Substitutions in a nanobody designed against a NIPSNAP family protein

The target was a NIPSNAP family protein from Chryseobacterium.

Target sequence: MYEISKENKQIFLDRFRDHALRIMKKYSFTIVSIWESEFNEKTEFVYLLEWKDENVMKTAWQGFMTDKEWKDIKMQTAKQYGNFVNEIEDRILKLTDFSPEKRLLK

Starting nanobody, numbered sequentially along the chain: DVQLQASGGGSVQAGGSLRLSCVASQNILLFPGVGWYRQVPGSQRERVALIIDDQKIVAGSVEGRFTISRDNAKNSIYLQMNNLKPEDSAVYYCRALMYRRYWGQGTQVTVSS

Backbone model:
Amino acid sequence: MYEISKENKQIFLDRFRDHALRIMKKYSFTIVSIWESEFNEKTEFVYLLEWKDENVMKTAWQGFMTDKEWKDIKMQTAKQYGNFVNEIEDRILKLTDFSPEKRLLK
Amino acid sequence: DVQLQASGGGSVQAGGSLRLSCVASQNILLFPGVGWYRQVPGSQRERVALIIDDQKIVAGSVEGRFTISRDNAKNSIYLQMNNLKPEDSAVYYCRALMYRRYWGQGTQVTVSS
């Protein structure tokens, strides 16, 4: 979950759609779904990832965060529009055995 | 696992200064953000100062008094606290933004009037 600036919401969404998704695939990210919301006057961007295990997740995130193209894109958009992200929260979820879906992706 | 060790707390008179340090067990450039939070007993943790994608975000209550910085070569983040007030008394925690909500042990800051 990212708390993003209301003023630059669309620029953040466009950057994620046009660049982050493609680069995440390079590092074998599995994206289940992507949402936006307004909650307590905060603009939020939420996406759900599925991972085989924690080591796969760490390796993928390390690759993505150090990816030169992605770093250059973030730097360029920050120079032009400023910062979009005010807070980042994450949690690891364990699927229950009574979930209607036993896998999140087919 | 990422381990974050906060230090540099202590007792100081109002108007004084302290510098908090936090050393990470892994390269802090691998996280989208790092920062400082504080908690007074019986209250929720509050954001004090963050660095997200090289941009600094400082809470309004400490703006102009507290400065966050990062030394990538030492895997460390710092909080320079100037013109301290009794209401700044709290346990201060550092956190890497991503992977976990582990708060670890913080460092106590006590400001006397």

All structures and outcomes here were computed, and none was measured by experiment.

Round 1 made P32→Q/M98→L in the binder. P32, in CDR1, had rested on target M65 and I88, and M98, in CDR3, on target W61. With both introduced, what we saw was far tighter predicted binding, and the pair was kept. Q32 hydrogen-bonded to target Y2 and lay against W61 and M65, while L98 only grazed the surface. Binder R95 and Y99 also gained hydrogen bonds, to the target's I88 backbone and E54 respectively. Glutamine's reach and polar tip may have helped, but neither substitution was tested alone.

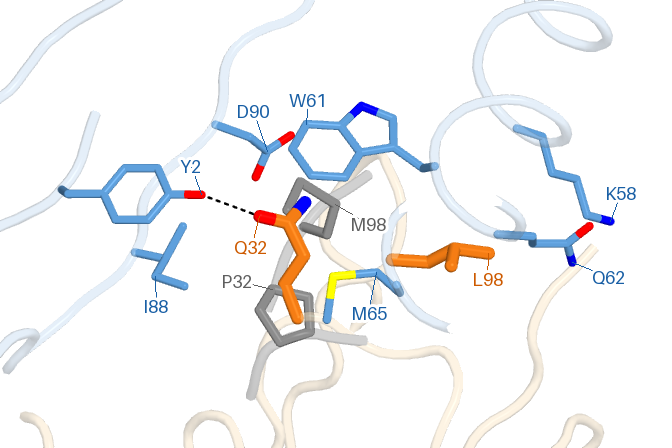
P32→Q/M98→L near target Y2, W61 and M65, with old side chains gray, new ones orange and target residues blue. Each close-up shows one of several predicted models, with close polar atoms joined by dashes; the text follows the consensus of the predictions, so the two can differ.

Round 2 made R100→K in CDR3, where arginine had leaned on target I92. The prediction was essentially no change from the best design so far, and arginine stayed. Lysine formed a salt bridge with target E54 in place of that packing, perhaps an even trade.

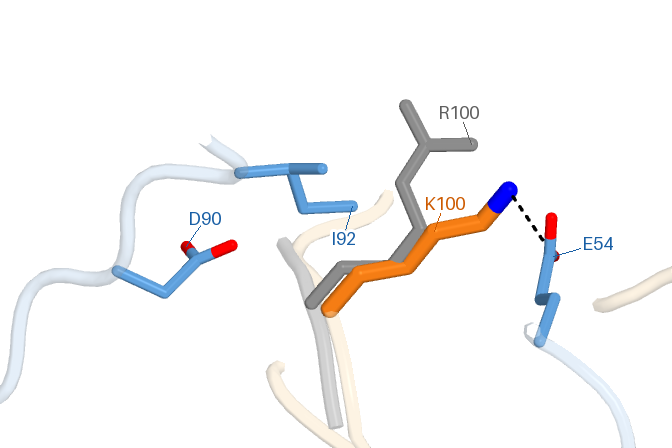
R100→K with target E54, D90 and I92.

Round 3 tried L97→S at a CDR3 leucine that contacted target I88 and D90. This left the nanobody predicted to bind much as before, and it was not adopted. Serine hardly reached target D90 and binder Y99 lost its hold on target E54, but binder L98 settled against target W61 and M65, which may have compensated.

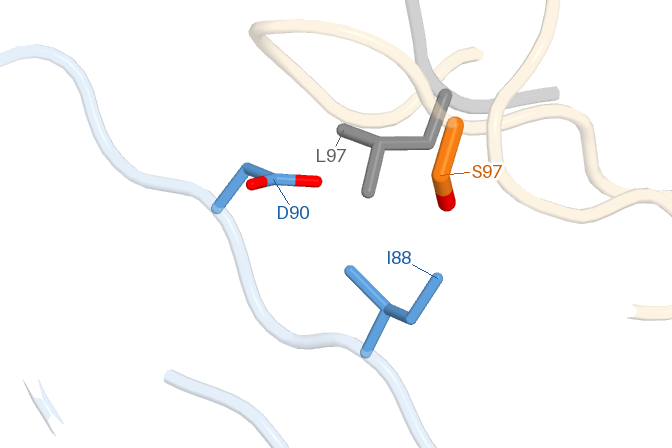
L97→S with target I88 and D90.

Round 4 combined R95→N/Y99→F in CDR3. R95 had formed salt bridges with target E87 and E89 and a hydrogen bond to the I88 backbone. Y99 had hydrogen-bonded to target E54 and lain along M57, K58 and W61. With the pair in place, modelled binding was looser. N95 made no lasting contact, and F99 retained only target M57 and K58. Losing either the charge or the hydroxyl could have been responsible.

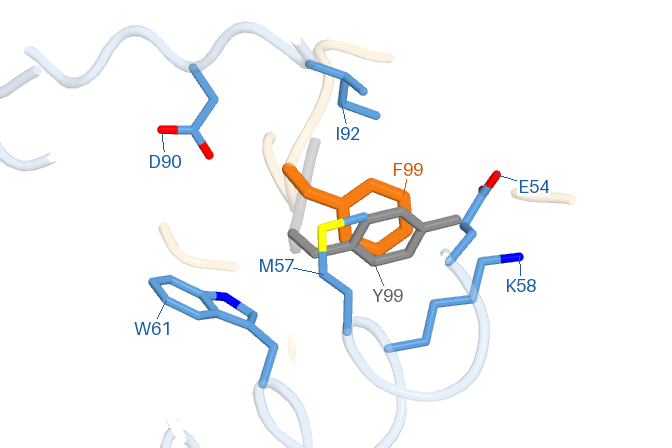
Y99→F with target E54, M57, K58 and W61.

Round 5 made L30→N in CDR1, where leucine had only brushed target Q62, M65 and T66. The prediction was an improvement on the best design so far, and N30 was carried forward. It fitted against target M65 and T66 and hydrogen-bonded to K71, while binder L98 gained contact with target W61. A small amide probably suited this partly polar helical surface better than leucine did.

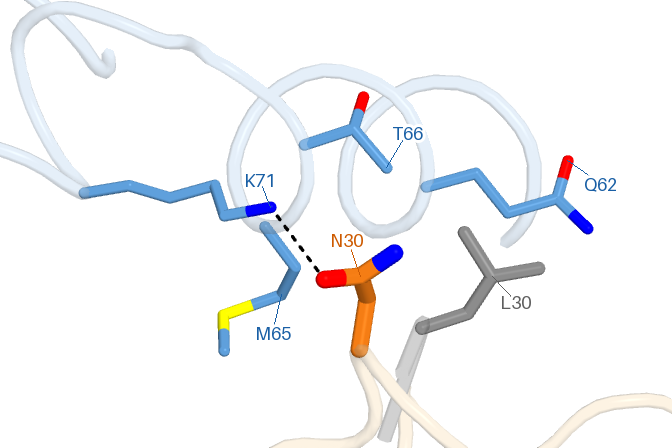
L30→N with target Q62, M65, T66 and K71.

Round 6 tried I52→V in CDR2, where isoleucine had covered target V85, E87 and I88. This made the nanobody bind worse in the prediction. Valine kept target V85 and I88 but no longer reached E87, and binder I57 came off target N86. The extra carbon of isoleucine apparently helped fill the space against this strand.

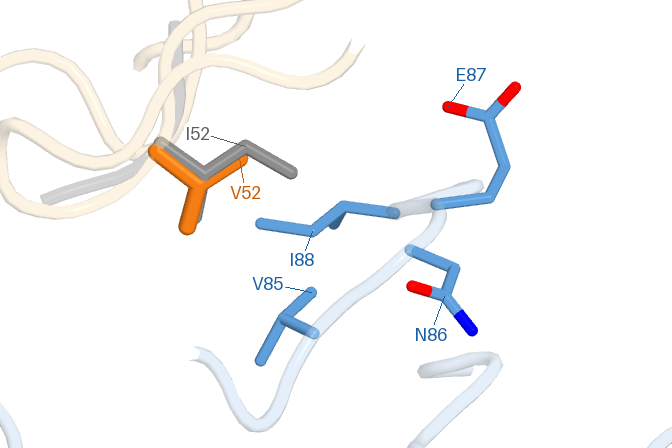
I52→V with target V85, E87 and I88.

Round 7 made D53→Y in CDR2, replacing an aspartate that sat against target K74 in a salt bridge. Once tyrosine was introduced, we saw far looser computed binding. The ring still touched target K74 but could not pair with its charge, the likely source of the loss.

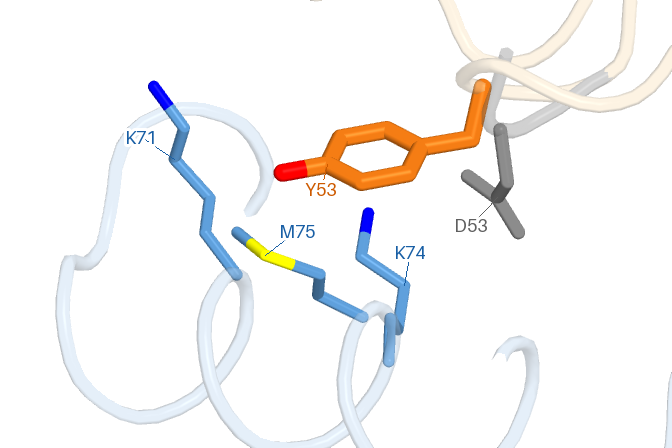
D53→Y with target K71, K74 and M75.

Round 8 combined L50→F/R101→H. L50, in CDR2, had rested on target E87, while R101, in CDR3, had salt bridges to target E89 and D90 and backbone hydrogen bonds with D90. The prediction was a large regression from the best design so far. F50 found no stable contact, and H101 hydrogen-bonded to target D90 and the I88 backbone but formed no salt bridge. Binder Y37 and N30 also lost their hydrogen bonds to target E87 and K71. A poorly fitting ring, the lost charge or both may have been to blame.

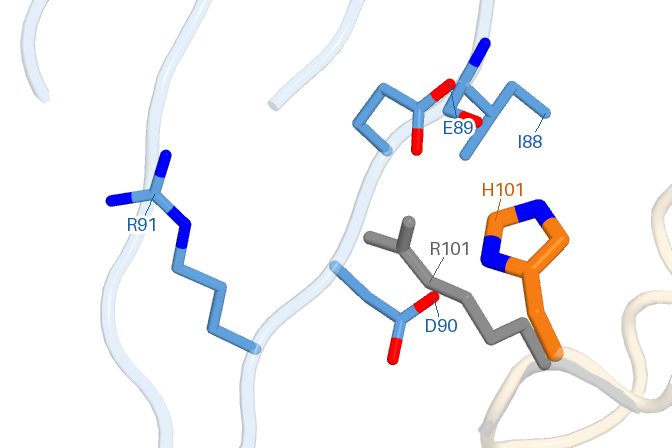
R101→H with target I88, E89 and D90.

Round 9 tried I57→Y in CDR2, where isoleucine had lain against target N86. The substitution made the nanobody a poorer predicted binder. Tyrosine touched the same residue, so its ring seemed to add nothing. Elsewhere binder L98 left target W61 and binder R95 gained a salt bridge to target E87, changes that did not clearly explain the result.

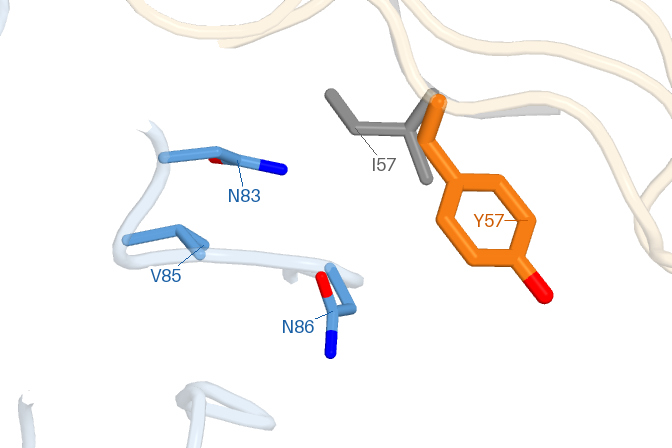
I57→Y with target N83, V85 and N86.

Round 10 made L50→V/R95→K, at residues that had contacted target E87 and target I88 and E89, respectively. With both introduced, predicted binding loosened. Neither new side chain held a steady contact, and binder Y37 lost its hydrogen bond to target E87. Both may have been too short, and lysine's charge did not reproduce the contacts of arginine's guanidinium group.

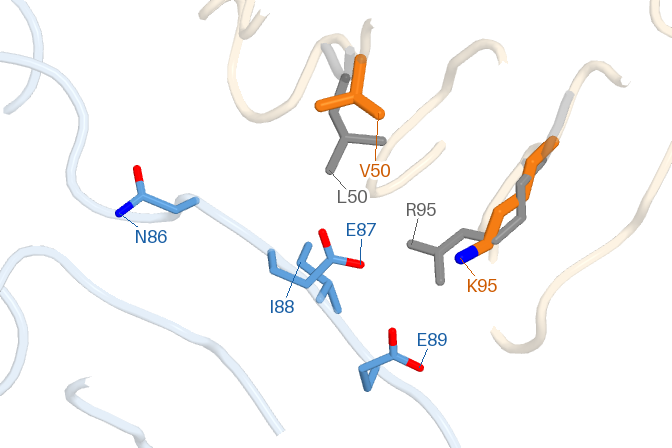
L50→V/R95→K with target E87, I88 and E89.

Round 11 combined Q32→K/R101→I. Q32 had bonded to target Y2 and touched W61 and M65, and R101 had paired with target E89 and D90. The prediction showed no real change from the best design so far, which stood. K32 kept the packing and exchanged the hydrogen bond for a salt bridge to target D90, while I101 made only glancing contact. That bridge, and a new one from binder R100 to target E54, may have offset those lost.

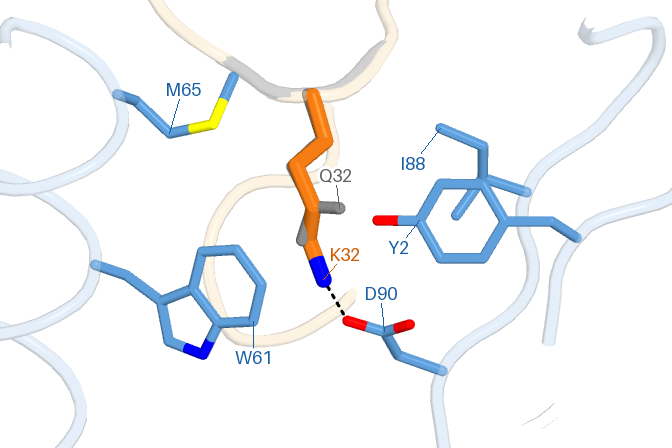
Q32→K with target Y2, W61, M65 and D90.

Round 12 tried I57→L/L98→F, where I57 had touched target N86 and L98 target W61 and M65. The pair made the modelled nanobody bind worse. L57 kept its contact, but F98 moved over to target K58 and Q62, and binder N30 lost target M65, T66 and K71. The larger ring may have disturbed CDR1, though its effect was not isolated.

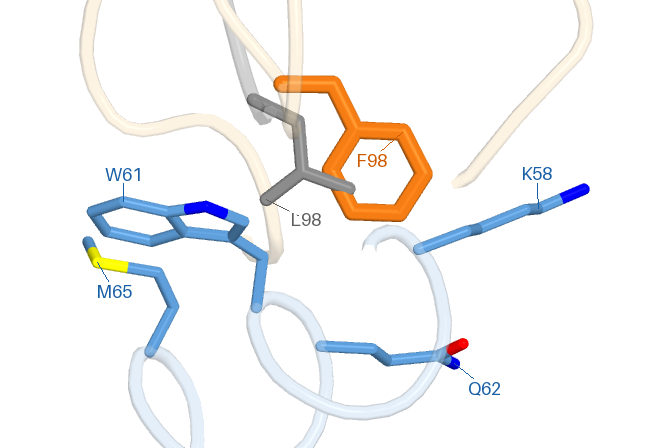
L98→F with target K58, W61, Q62 and M65.

Round 13 made Q55→N in CDR2, where glutamine had rested on target N83. With asparagine introduced, predicted binding held steady, and glutamine was retained. The shorter amide still reached target N83, which apparently sufficed even though binder I57 slipped off target N86.

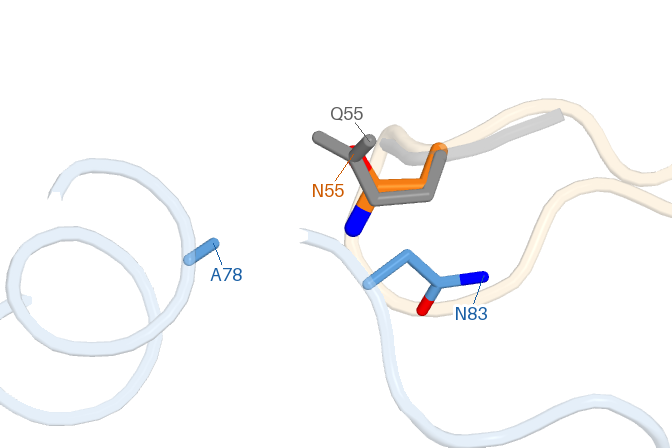
Q55→N with target A78 and N83.

Round 14 combined D53→Q/R100→V. D53 had paired with target K74, and R100 had lightly touched target E54, D90 and I92. The computed result was a steep regression from the best design so far. The complex could not be placed reliably, so there were no new contacts to interpret. Removing either charge might have contributed.

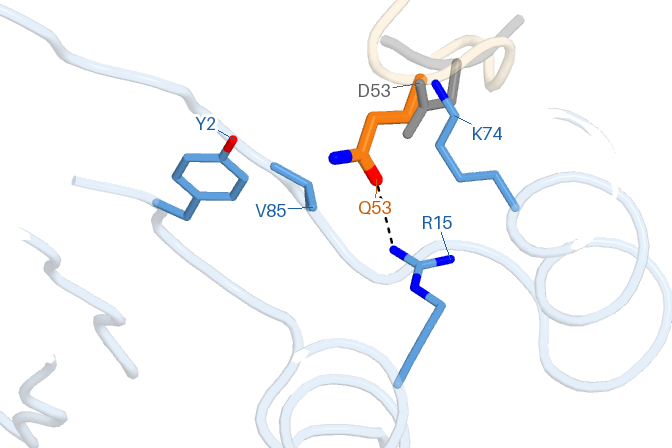
D53→Q with target R15 and K74.

Round 15 tried Y99→Q, at the tyrosine that bonded to target E54 and spanned M57, K58 and W61. This made the nanobody bind far worse in the prediction. Of those target residues glutamine kept only W61, alongside a backbone hydrogen bond to D90, and binder N30 lost its contacts too. The damage therefore seemed to extend from CDR3 into CDR1.

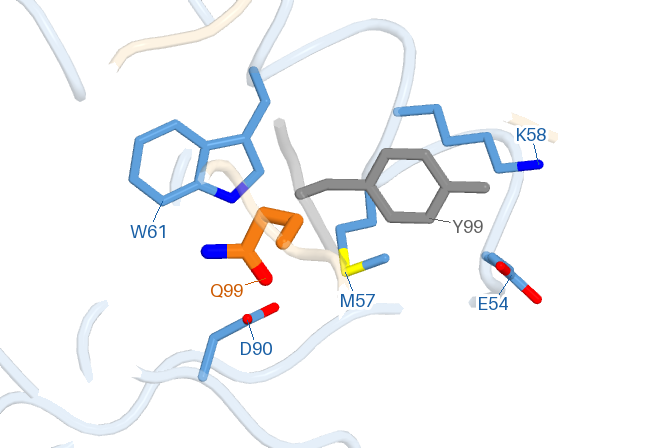
Y99→Q with target E54, M57, K58, W61 and D90.

Round 16 made D53→E/R101→T, at residues that had formed salt bridges with target K74 and with target E89 and D90, respectively. With both introduced, we saw tighter predicted binding, and the pair was kept. E53 reached a salt bridge with target R15 while still touching K74, and T101 hydrogen-bonded to target D90 through both backbone and side chain. Binder R95 exchanged target E89 for D90, and binder R100 paired with target E54. The longer acid and the rearranged CDR3 charges could both have helped, but their shares were not separable.

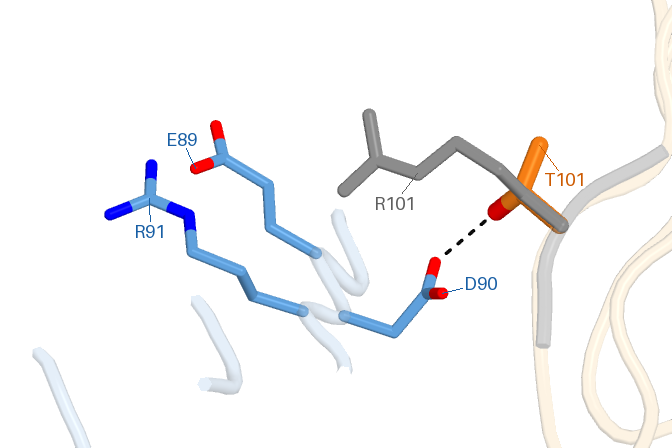
R101→T with target E89, D90 and R91.

Round 17 tried R100→L, where arginine now paired with target E54 and leaned on I92. The prediction fell far below the best design so far. Leucine kept the packing but lost the salt bridge, and the links from binder R95, L98 and Y99 to target D90, W61 and E54 also suffered. The positive charge probably helped seat the whole loop.

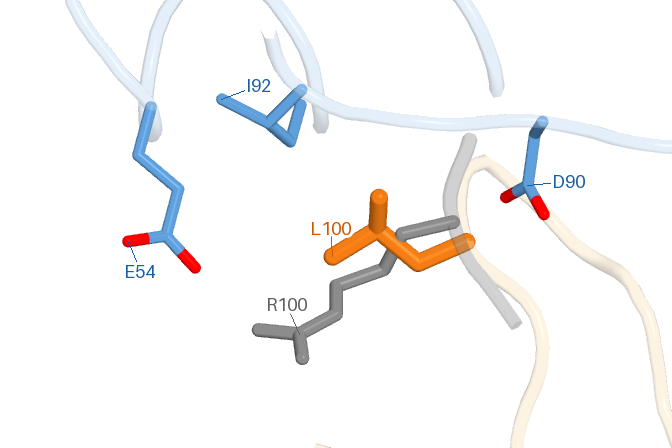
R100→L with target E54, D90 and I92.

Round 18 made L50→N, at the leucine resting on target E87. The nanobody was predicted to bind about as well as before, and leucine stayed. Asparagine hydrogen-bonded to the same glutamate, so a polar contact from a side chain of similar size apparently stood in for packing.

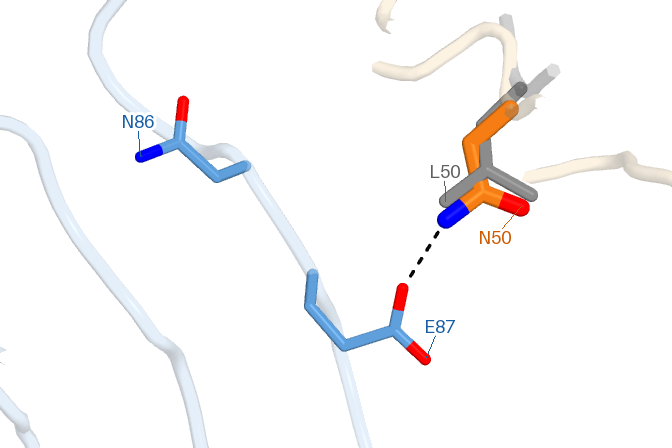
L50→N with target N86 and E87.

Round 19 tried Y99→G, at the tyrosine lying across target E54, M57, K58 and W61. With glycine introduced, computed binding was looser. G99 scarcely touched the target, although binder Q26 gained a hydrogen bond to target Q62 and binder R100 reached target M57. Those adjustments may explain why glycine cost less than glutamine had, though the parent designs also differed.

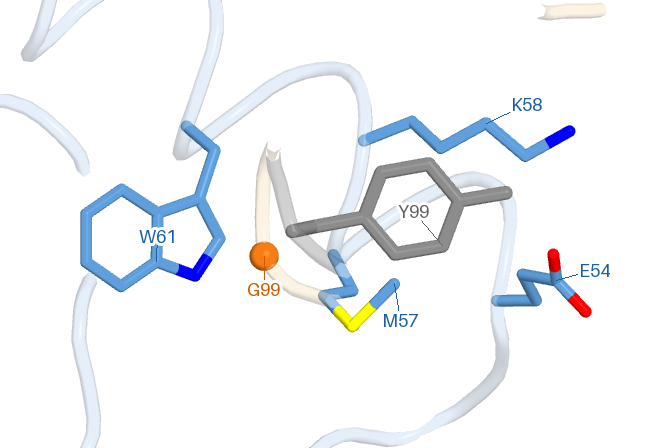
Y99→G with target E54, M57, K58 and W61.

The best design overall came from round 16 and carried L30→N/P32→Q/D53→E/M98→L/R101→T. It was predicted to bind far better than the starting nanobody, with a confidently modelled interface.

Final sequence: DVQLQASGGGSVQAGGSLRLSCVASQNILNFQGVGWYRQVPGSQRERVALIIEDQKIVAGSVEGRFTISRDNAKNSIYLQMNNLKPEDSAVYYCRALLYRTYWGQGTQVTVSS

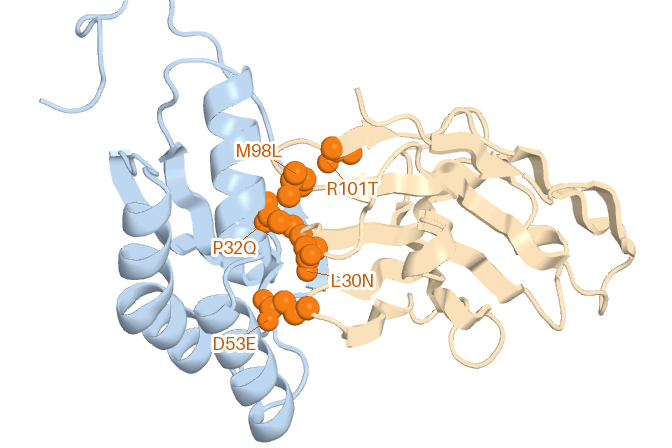
The final complex, with the target pale blue, the binder pale orange and side chains that differ from the start as orange spheres.

Along the target's helical face, the predictions favored tyrosine at binder position 99, combining a broad ring with a hydrogen bond to target E54, and a positive charge beside it at 100. They favored asparagine at binder 30, the only gain traced to a single substitution. Glutamine at 32 and leucine at 98 were favored as a pair and covered target W61 and M65.

Along the target's acidic stretch from E87 to D90, the predictions favored arginine at binder 95, though it was only ever replaced alongside another residue, with isoleucine at 52 and leucine or asparagine at 50. Binder framework residues Y37 and R47 also held target E87. An acid was favored at binder 53, facing target R15 and K74, and did best as glutamate together with threonine at 101. Binder positions 55 and 97 tolerated the smaller polar residues tried. The changes to avoid, by these predictions, were neutralizing 53 or 100, removing the ring at 99, shortening 52, and adding an aromatic ring at 57 or, less certainly, at 50 or 98.